The surface covered by this nanobody was a largely helical face of a Bacillota protein with a ribosomal protein eL8/eL30/eS12/Gadd45 domain. It combined exposed hydrophobic side chains with several lysines and arginines.

Target sequence: MTHCARSLQPIMNSKLNSAIGFAMKAGKLVSGDFSVEKTVRARKAKLALIDSEASDNTKDKYRSMCENAGIALIEVEELGRWIGKPGRMIAAATDEQFTTMIKRASAQE

Starting nanobody sequence: QLQLVESGGGLVQPGGSLRLSCEASGFTVSGPISGWYRQAPGKQRELVAFIMPDDFTNYADSVKGRFTISRDNAKNTVYLQMNSLRPEDTAIYYCATDVVRRDAPDPNRLYWGKGTPVTVSS

Residues are numbered sequentially along each chain, not by an antibody scheme. At the start, the binder's framework and its CDR1 and CDR3 loops surrounded target Phe22. CDR2 lay along the target helix running from Gln97 to Gln108, and CDR3 extended to target Arg81 and Trp82.

All structures and outcomes came from computational predictions of the interface, not from measurements. Each variant was built on and compared with the best design so far, called the reference.

## Variant 1: D103E

D103E lengthened an acidic CDR3 side chain that had no stable contact with the target. The substitution was predicted to be neutral. Glu103 found no lasting partner either, which probably explains why the extra methylene mattered little. The starting design remained the reference.

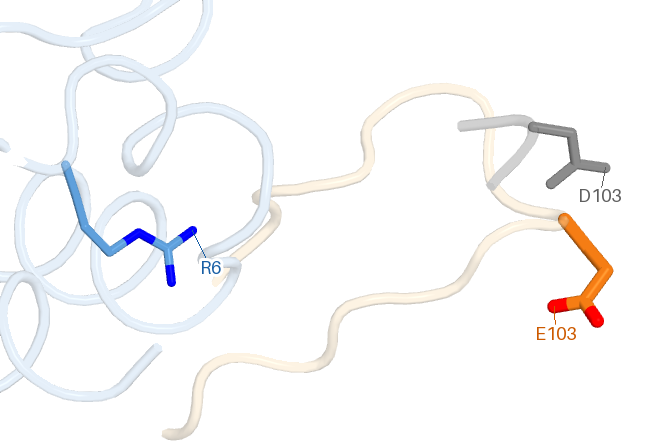
D103E near target Arg6, with the old side chain in gray, the new one in orange and the target in blue. Each close-up shows one of several predicted models, with close polar atoms joined by dashes; some don't hold up in repeat predictions, and the text doesn't count them.

## Variant 2: F50N, R102H and L110M

F50N replaced a CDR2 ring lying against target Gln97 and Met101. In CDR3, R102H altered a residue without a steady partner, and L110M one that touched target Phe22 and Lys25. Predicted affinity decreased, and the set was discarded. The binder could not be placed reliably, so its new contacts were unknown. Loss of aromatic packing was a plausible cause, although no substitution was isolated.

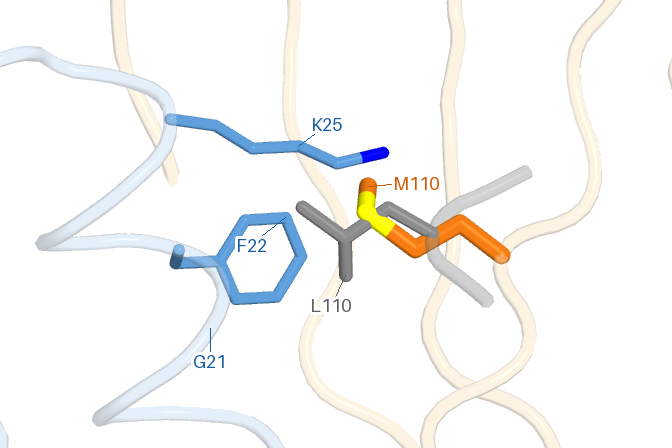
L110M beside target Gly21, Phe22 and Lys25.

## Variant 3: M52R

M52R put a positive charge in CDR2, where methionine had rested against target Arg104 and Ala105. This variant was expected to be a much weaker binder and was dropped. No dependable pose emerged, but an arginine here might be repelled by target Arg104 and would be costly to bury.

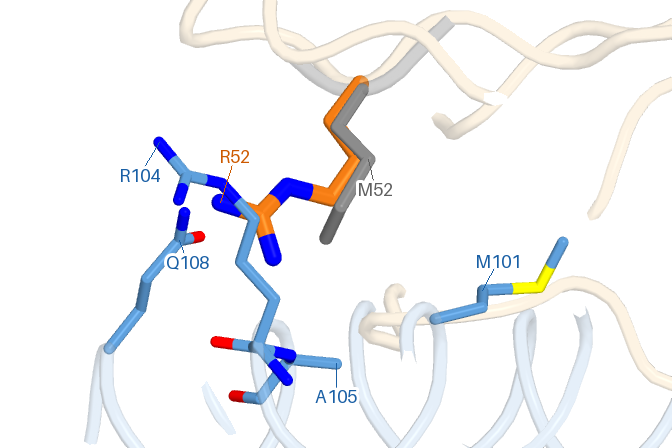
M52R, laid onto the reference pose, with target Met101, Arg104, Ala105 and Gln108.

## Variant 4: T97V, D98K and V100I

T97V, D98K and V100I all fell in CDR3. Binder Thr97 had grazed target Phe22, Asp98 had hydrogen-bonded to target Ser18, and Val100 had no persistent contact. The combination was predicted to be deleterious and was not kept. Its binding geometry was uncertain. Reversing a charge near a lysine-bearing target helix may have contributed, but could not be separated from the other changes.

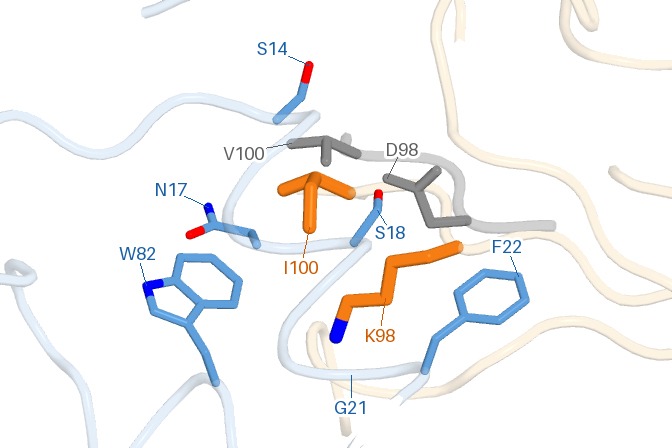
D98K and V100I with nearby target residues, including Asn17, Ser18, Phe22 and Trp82.

## Variant 5: R102D

R102D reversed the charge of a CDR3 residue that did not consistently touch the target. Predicted affinity was essentially unchanged, and the reference stood. Asp102 was equally unengaged, suggesting that charge mattered little at this position.

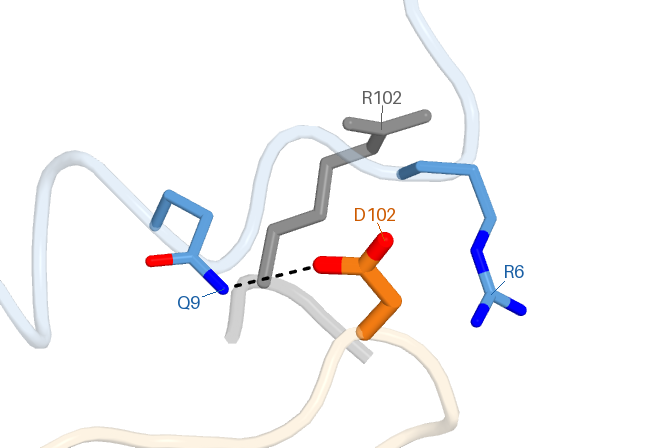
R102D near target Arg6 and Gln9, with the reference binder laid onto the new pose.

## Variant 6: P53D

In CDR2, P53D replaced a proline that lay against target Lys15. The substitution was predicted to be beneficial, and this variant became the reference. Asp53 formed a salt bridge with that lysine, a pairing unavailable to proline and the likely source of the gain. Packing also appeared elsewhere, as binder Pro32, Tyr37 and Ala96 met target Lys15, Phe98 and Phe22, respectively.

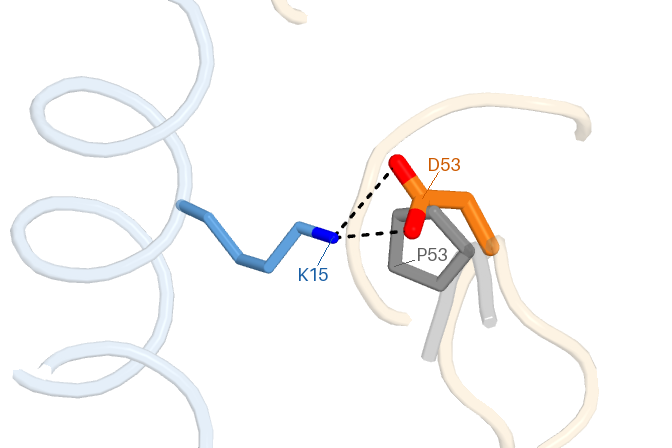
P53D beside target Lys15.

## Variant 7: F56N

F56N exchanged a CDR2 ring, which covered target Thr100 and Arg104, for a small polar amide. Predicted affinity decreased sharply, so Phe56 was retained. The variant gave no trustworthy pose. Asparagine probably could not replace the broad nonpolar face that phenylalanine offers to a threonine methyl group and the aliphatic stem of arginine.

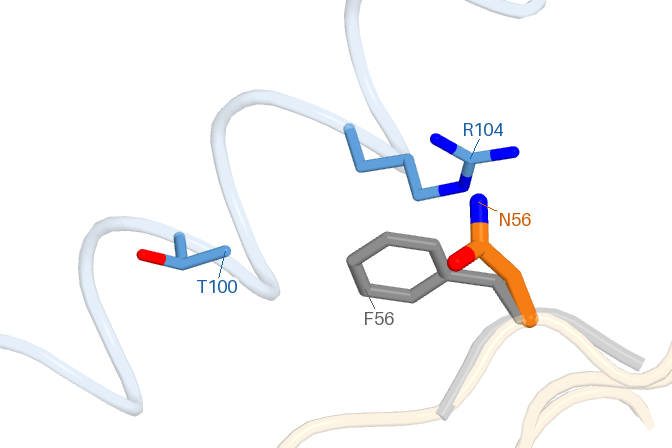
F56N, laid onto the reference pose, with target Thr100 and Arg104.

## Variant 8: R101Y

R101Y introduced an aromatic ring in CDR3, where arginine had no regular target partner. The variant was predicted to bind about as tightly as the reference and was not adopted. Tyr101 did reach target Leu8, but this contact lay outside the main helical site and apparently added little.

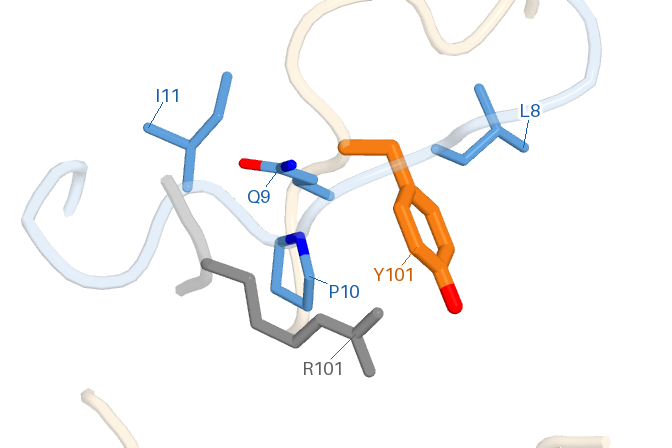
R101Y with target Leu8, Gln9, Pro10 and Ile11, the reference binder being laid onto the new pose.

## Variant 9: P32Y, D98H and R109Q

P32Y changed a CDR1 proline touching target Lys15. In CDR3, D98H replaced the hydrogen-bond partner of target Ser18, and R109Q a residue without stable contacts. Together they were expected to reduce affinity, and none was carried forward.

The pose shifted. His98 still hydrogen-bonded to target Ser18 and also met Gly21 and Phe22, while Tyr32 and Gln109 made no lasting contact. Despite some new packing elsewhere, binder Tyr37 lost target Phe98 and binder Trp112 lost target Lys25. The larger side chains at positions 32 and 98 may have displaced the framework.

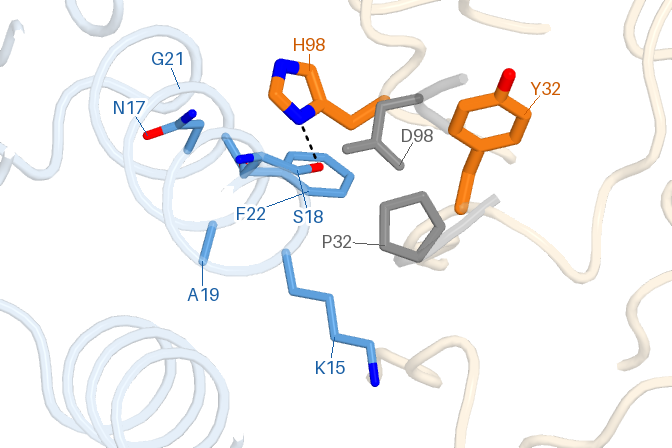
D98H and P32Y along the target helix bearing Lys15, Ser18, Gly21 and Phe22.

## Variant 10: D98L, R102E and N108P

D98L, R102E and N108P altered CDR3, where Asp98 had bonded to target Ser18, Arg102 had been unengaged and Asn108 had touched target Trp82. The variant was predicted to bind more weakly and was set aside.

Leu98 lay against target Ser18, Gly21 and Phe22 without the hydrogen bond, and Pro108 stayed against target Trp82. Other contacts formed, but binder Pro107 left target Trp82 and binder Trp112 left target Lys25. Proline restricts the backbone and may have reshaped the loop, although its effect was not isolated.

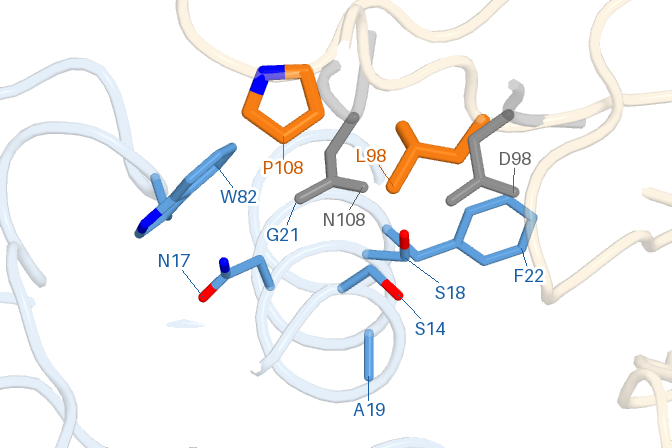
D98L and N108P with target residues including Ser18, Gly21, Phe22 and Trp82.

## Variant 11: N58G

N58G removed a CDR2 side chain that only brushed target Gln97 and Thr100. Predicted affinity increased, and Gly58 joined Asp53 in the reference.

Glycine itself scarcely met target Gln97, but the binder settled differently. Its Leu47 and Phe50 gained contact with target Phe22, and Phe50 also reached target Phe98. In exchange, binder Leu47 and Ala60 released target Gln97, and binder Tyr37 left target Phe98. Removing the side chain probably allowed a better fit against the target's aromatic patch.

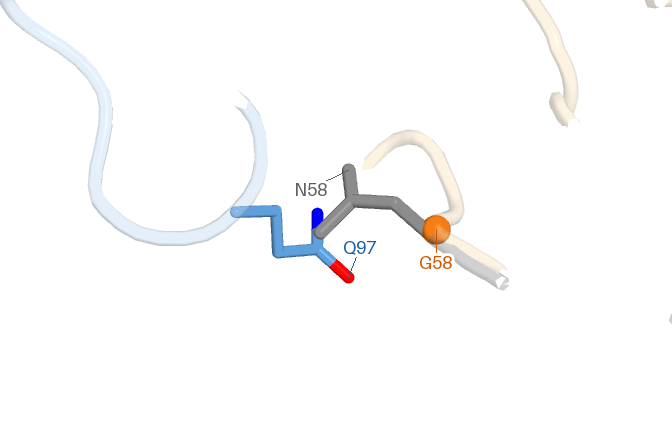
N58G near target Gln97, with the previous binder laid onto the new pose.

## Variant 12: I33V, D98L and N108Q

I33V shortened a CDR1 residue touching target Ser18, Ala19, Phe22 and Met101. D98L removed the carboxylate bonded to target Ser18, and N108Q lengthened an amide bonded to the backbone of target Asn17 and Trp82. This variant was expected to be a stronger binder, and all three substitutions entered the reference.

Val33 kept only target Phe22, while Leu98 rested against target Ser18 and Lys25. Binder Gln108 preserved the asparagine's interactions and added a hydrogen bond from its own backbone to target Lys25. A better-seated CDR3 may have outweighed packing lost in CDR1 and CDR2. D98L had also been present in variant 10, so leucine alone could not be credited.

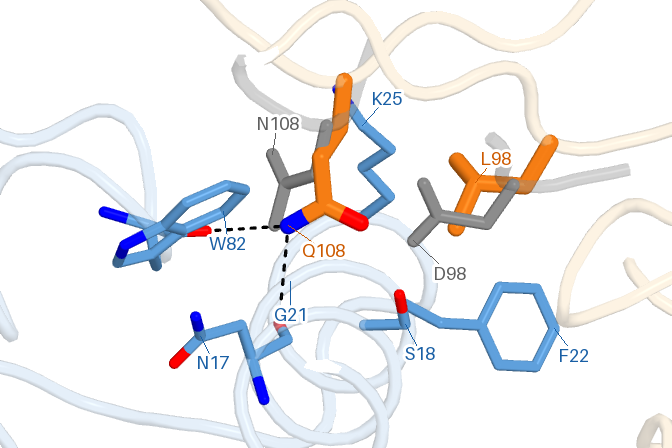
N108Q and D98L with target residues including Asn17, Ser18, Lys25 and Trp82.

## Variant 13: F56N

F56N was made in the current reference, where the ring contacted target Thr100, Met101 and Arg104. It was predicted to be strongly deleterious and was rejected. Asn56 touched and hydrogen-bonded to target Arg104 but no longer covered the other two residues, and binder Asp54 lost its salt bridge to that arginine. The large predicted penalty in two backgrounds suggested that the ring's packing was important, perhaps also for positioning the arginine.

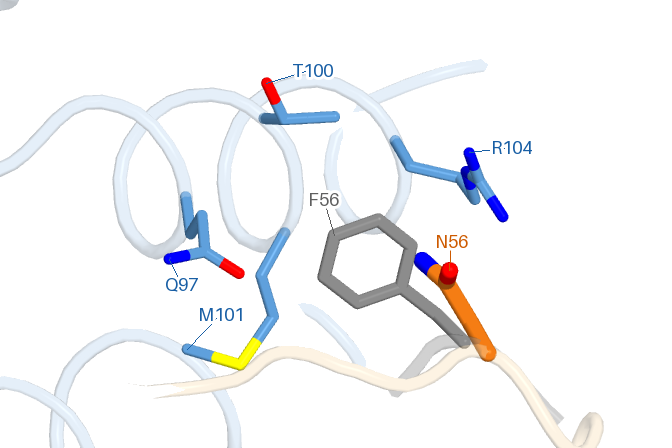
F56N beside target Gln97, Thr100, Met101 and Arg104.

## Variant 14: D53W, G58L and V100Y

D53W, G58L and V100Y each added bulk. Binder Asp53 had paired with target Lys15, Gly58 had skimmed target Gln97, and Val100 had touched target Trp82. The variant was predicted to bind far more weakly, leaving the reference unchanged.

Trp53 contacted target Lys15 and Ala105 and hydrogen-bonded to target Gln108, but the salt bridge was gone. Leu58 reached target Phe22, Gln97 and Phe98, while binder Phe50 lost target Phe98 and Met101. Tyr100 remained against target Trp82. Both the missing charge pair and displacement of Phe50 were plausible causes.

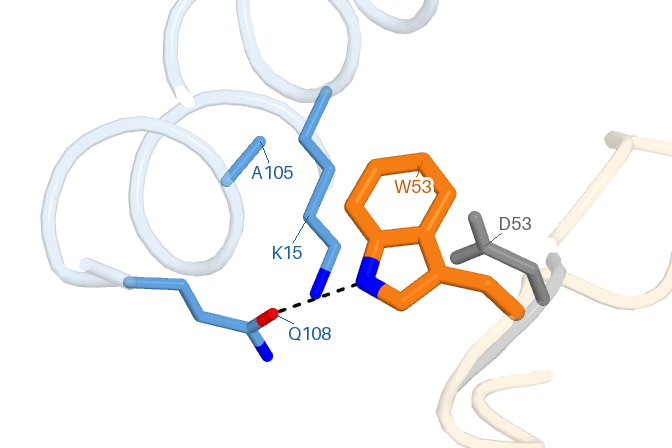
D53W with target Lys15, Ala105 and Gln108.

## Variant 15: R102E

R102E reversed the charge of a CDR3 arginine that now leaned against target Trp82 and hydrogen-bonded through its backbone to target Arg81. No appreciable change in affinity was predicted, and Arg102 stayed. Glu102 lost the tryptophan contact but kept the backbone bond, implying that the side chain contributed little.

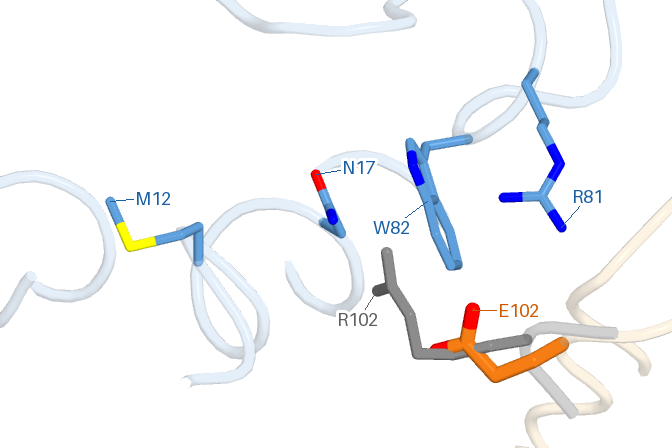
R102E among target Met12, Asn17, Arg81 and Trp82.

## Variant 16: L98Y

L98Y placed a large aromatic side chain where binder Leu98 had contacted target Ser18 and Lys25. It was expected to reduce affinity greatly and was not retained.

Tyr98 lay against target Ser18, Gly21 and Phe22, and the pose shifted. CDR1 and the framework gained contacts, but binder Val100 and Arg102 lost target Trp82, and the backbone bond from Arg102 to target Arg81 disappeared. The ring probably could not fit against the helix without levering CDR3 away from those residues.

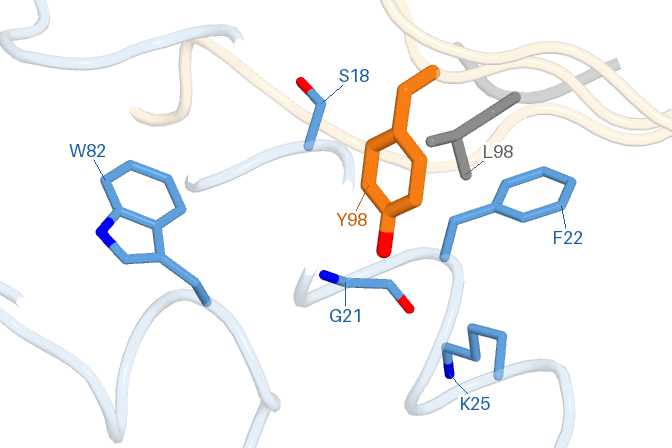
L98Y with target Ser18, Gly21, Phe22, Lys25 and Trp82.

## Variant 17: R102K

R102K conserved the positive charge of the binder residue that touched target Trp82 and bonded to target Arg81. The substitution was predicted to be neutral, and the reference was kept. Like glutamate, lysine preserved the backbone hydrogen bond and gave up the packing, consistent with a position that acted mainly through its main chain.

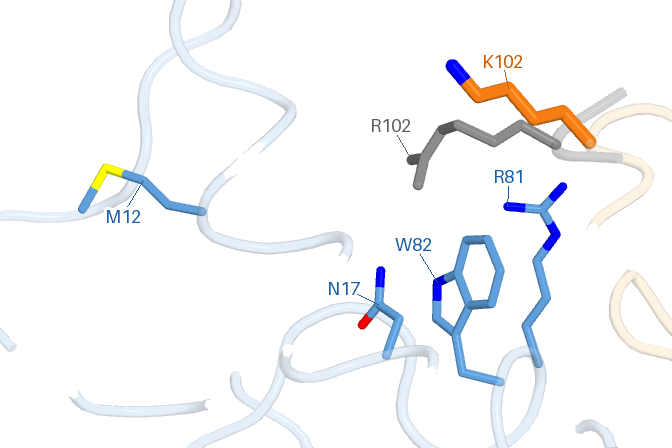
R102K among target Met12, Asn17, Arg81 and Trp82.

## The resulting design

Variant 12 was the best design overall. It carried I33V, P53D, N58G, D98L and N108Q, and was predicted to bind much more tightly than the starting nanobody, with a confidently modelled interface.

Final sequence: QLQLVESGGGLVQPGGSLRLSCEASGFTVSGPVSGWYRQAPGKQRELVAFIMDDDFTGYADSVKGRFTISRDNAKNTVYLQMNSLRPEDTAIYYCATLVVRRDAPDPQRLYWGKGTPVTVSS

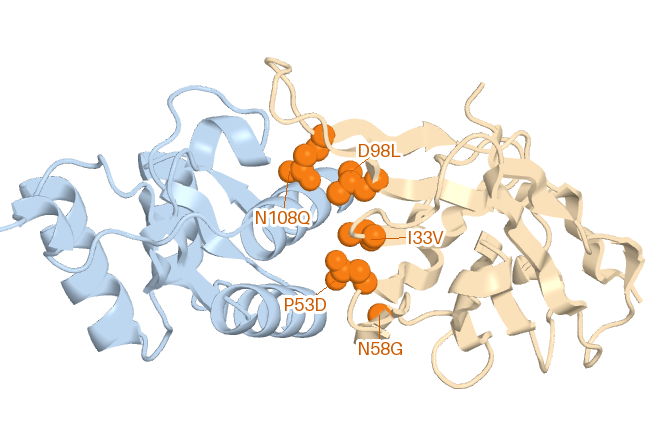
The final complex, with the target in pale blue, the binder in pale orange and the side chains that differ from the start as orange spheres.

For this target, the predictions favored a hydrophobic center flanked by acidic residues. Binder Val33, Leu47, Phe50 and Met52 together covered target Phe22, Phe98 and Met101. The ring of binder Phe56 lay across target Thr100, Met101 and Arg104, and glycine at position 58 appeared to let the center seat well. At the rim, binder Asp53 and Asp54 paired with target Lys15 and Arg104. Single substitutions supported Met52, Asp53, Phe56 and Gly58, whereas the other roles rested mainly on modelled contacts.

In CDR3, the favored arrangement had a medium-sized leucine at position 98 and a hydrogen-bonding glutamine at 108, which arrived together with Val33, and kept the loop against target Arg81 and Trp82. Binder positions 101 to 103 tolerated every single substitution tried, without predicted gain. The predictions argued against arginine at 52, a small polar residue at 56, a bulky ring at 98, and combined enlargement of 53, 58 and 100. New contacts were not enough in themselves: the favored side chains suited the local chemistry while leaving both CDR2 and CDR3 seated on the target.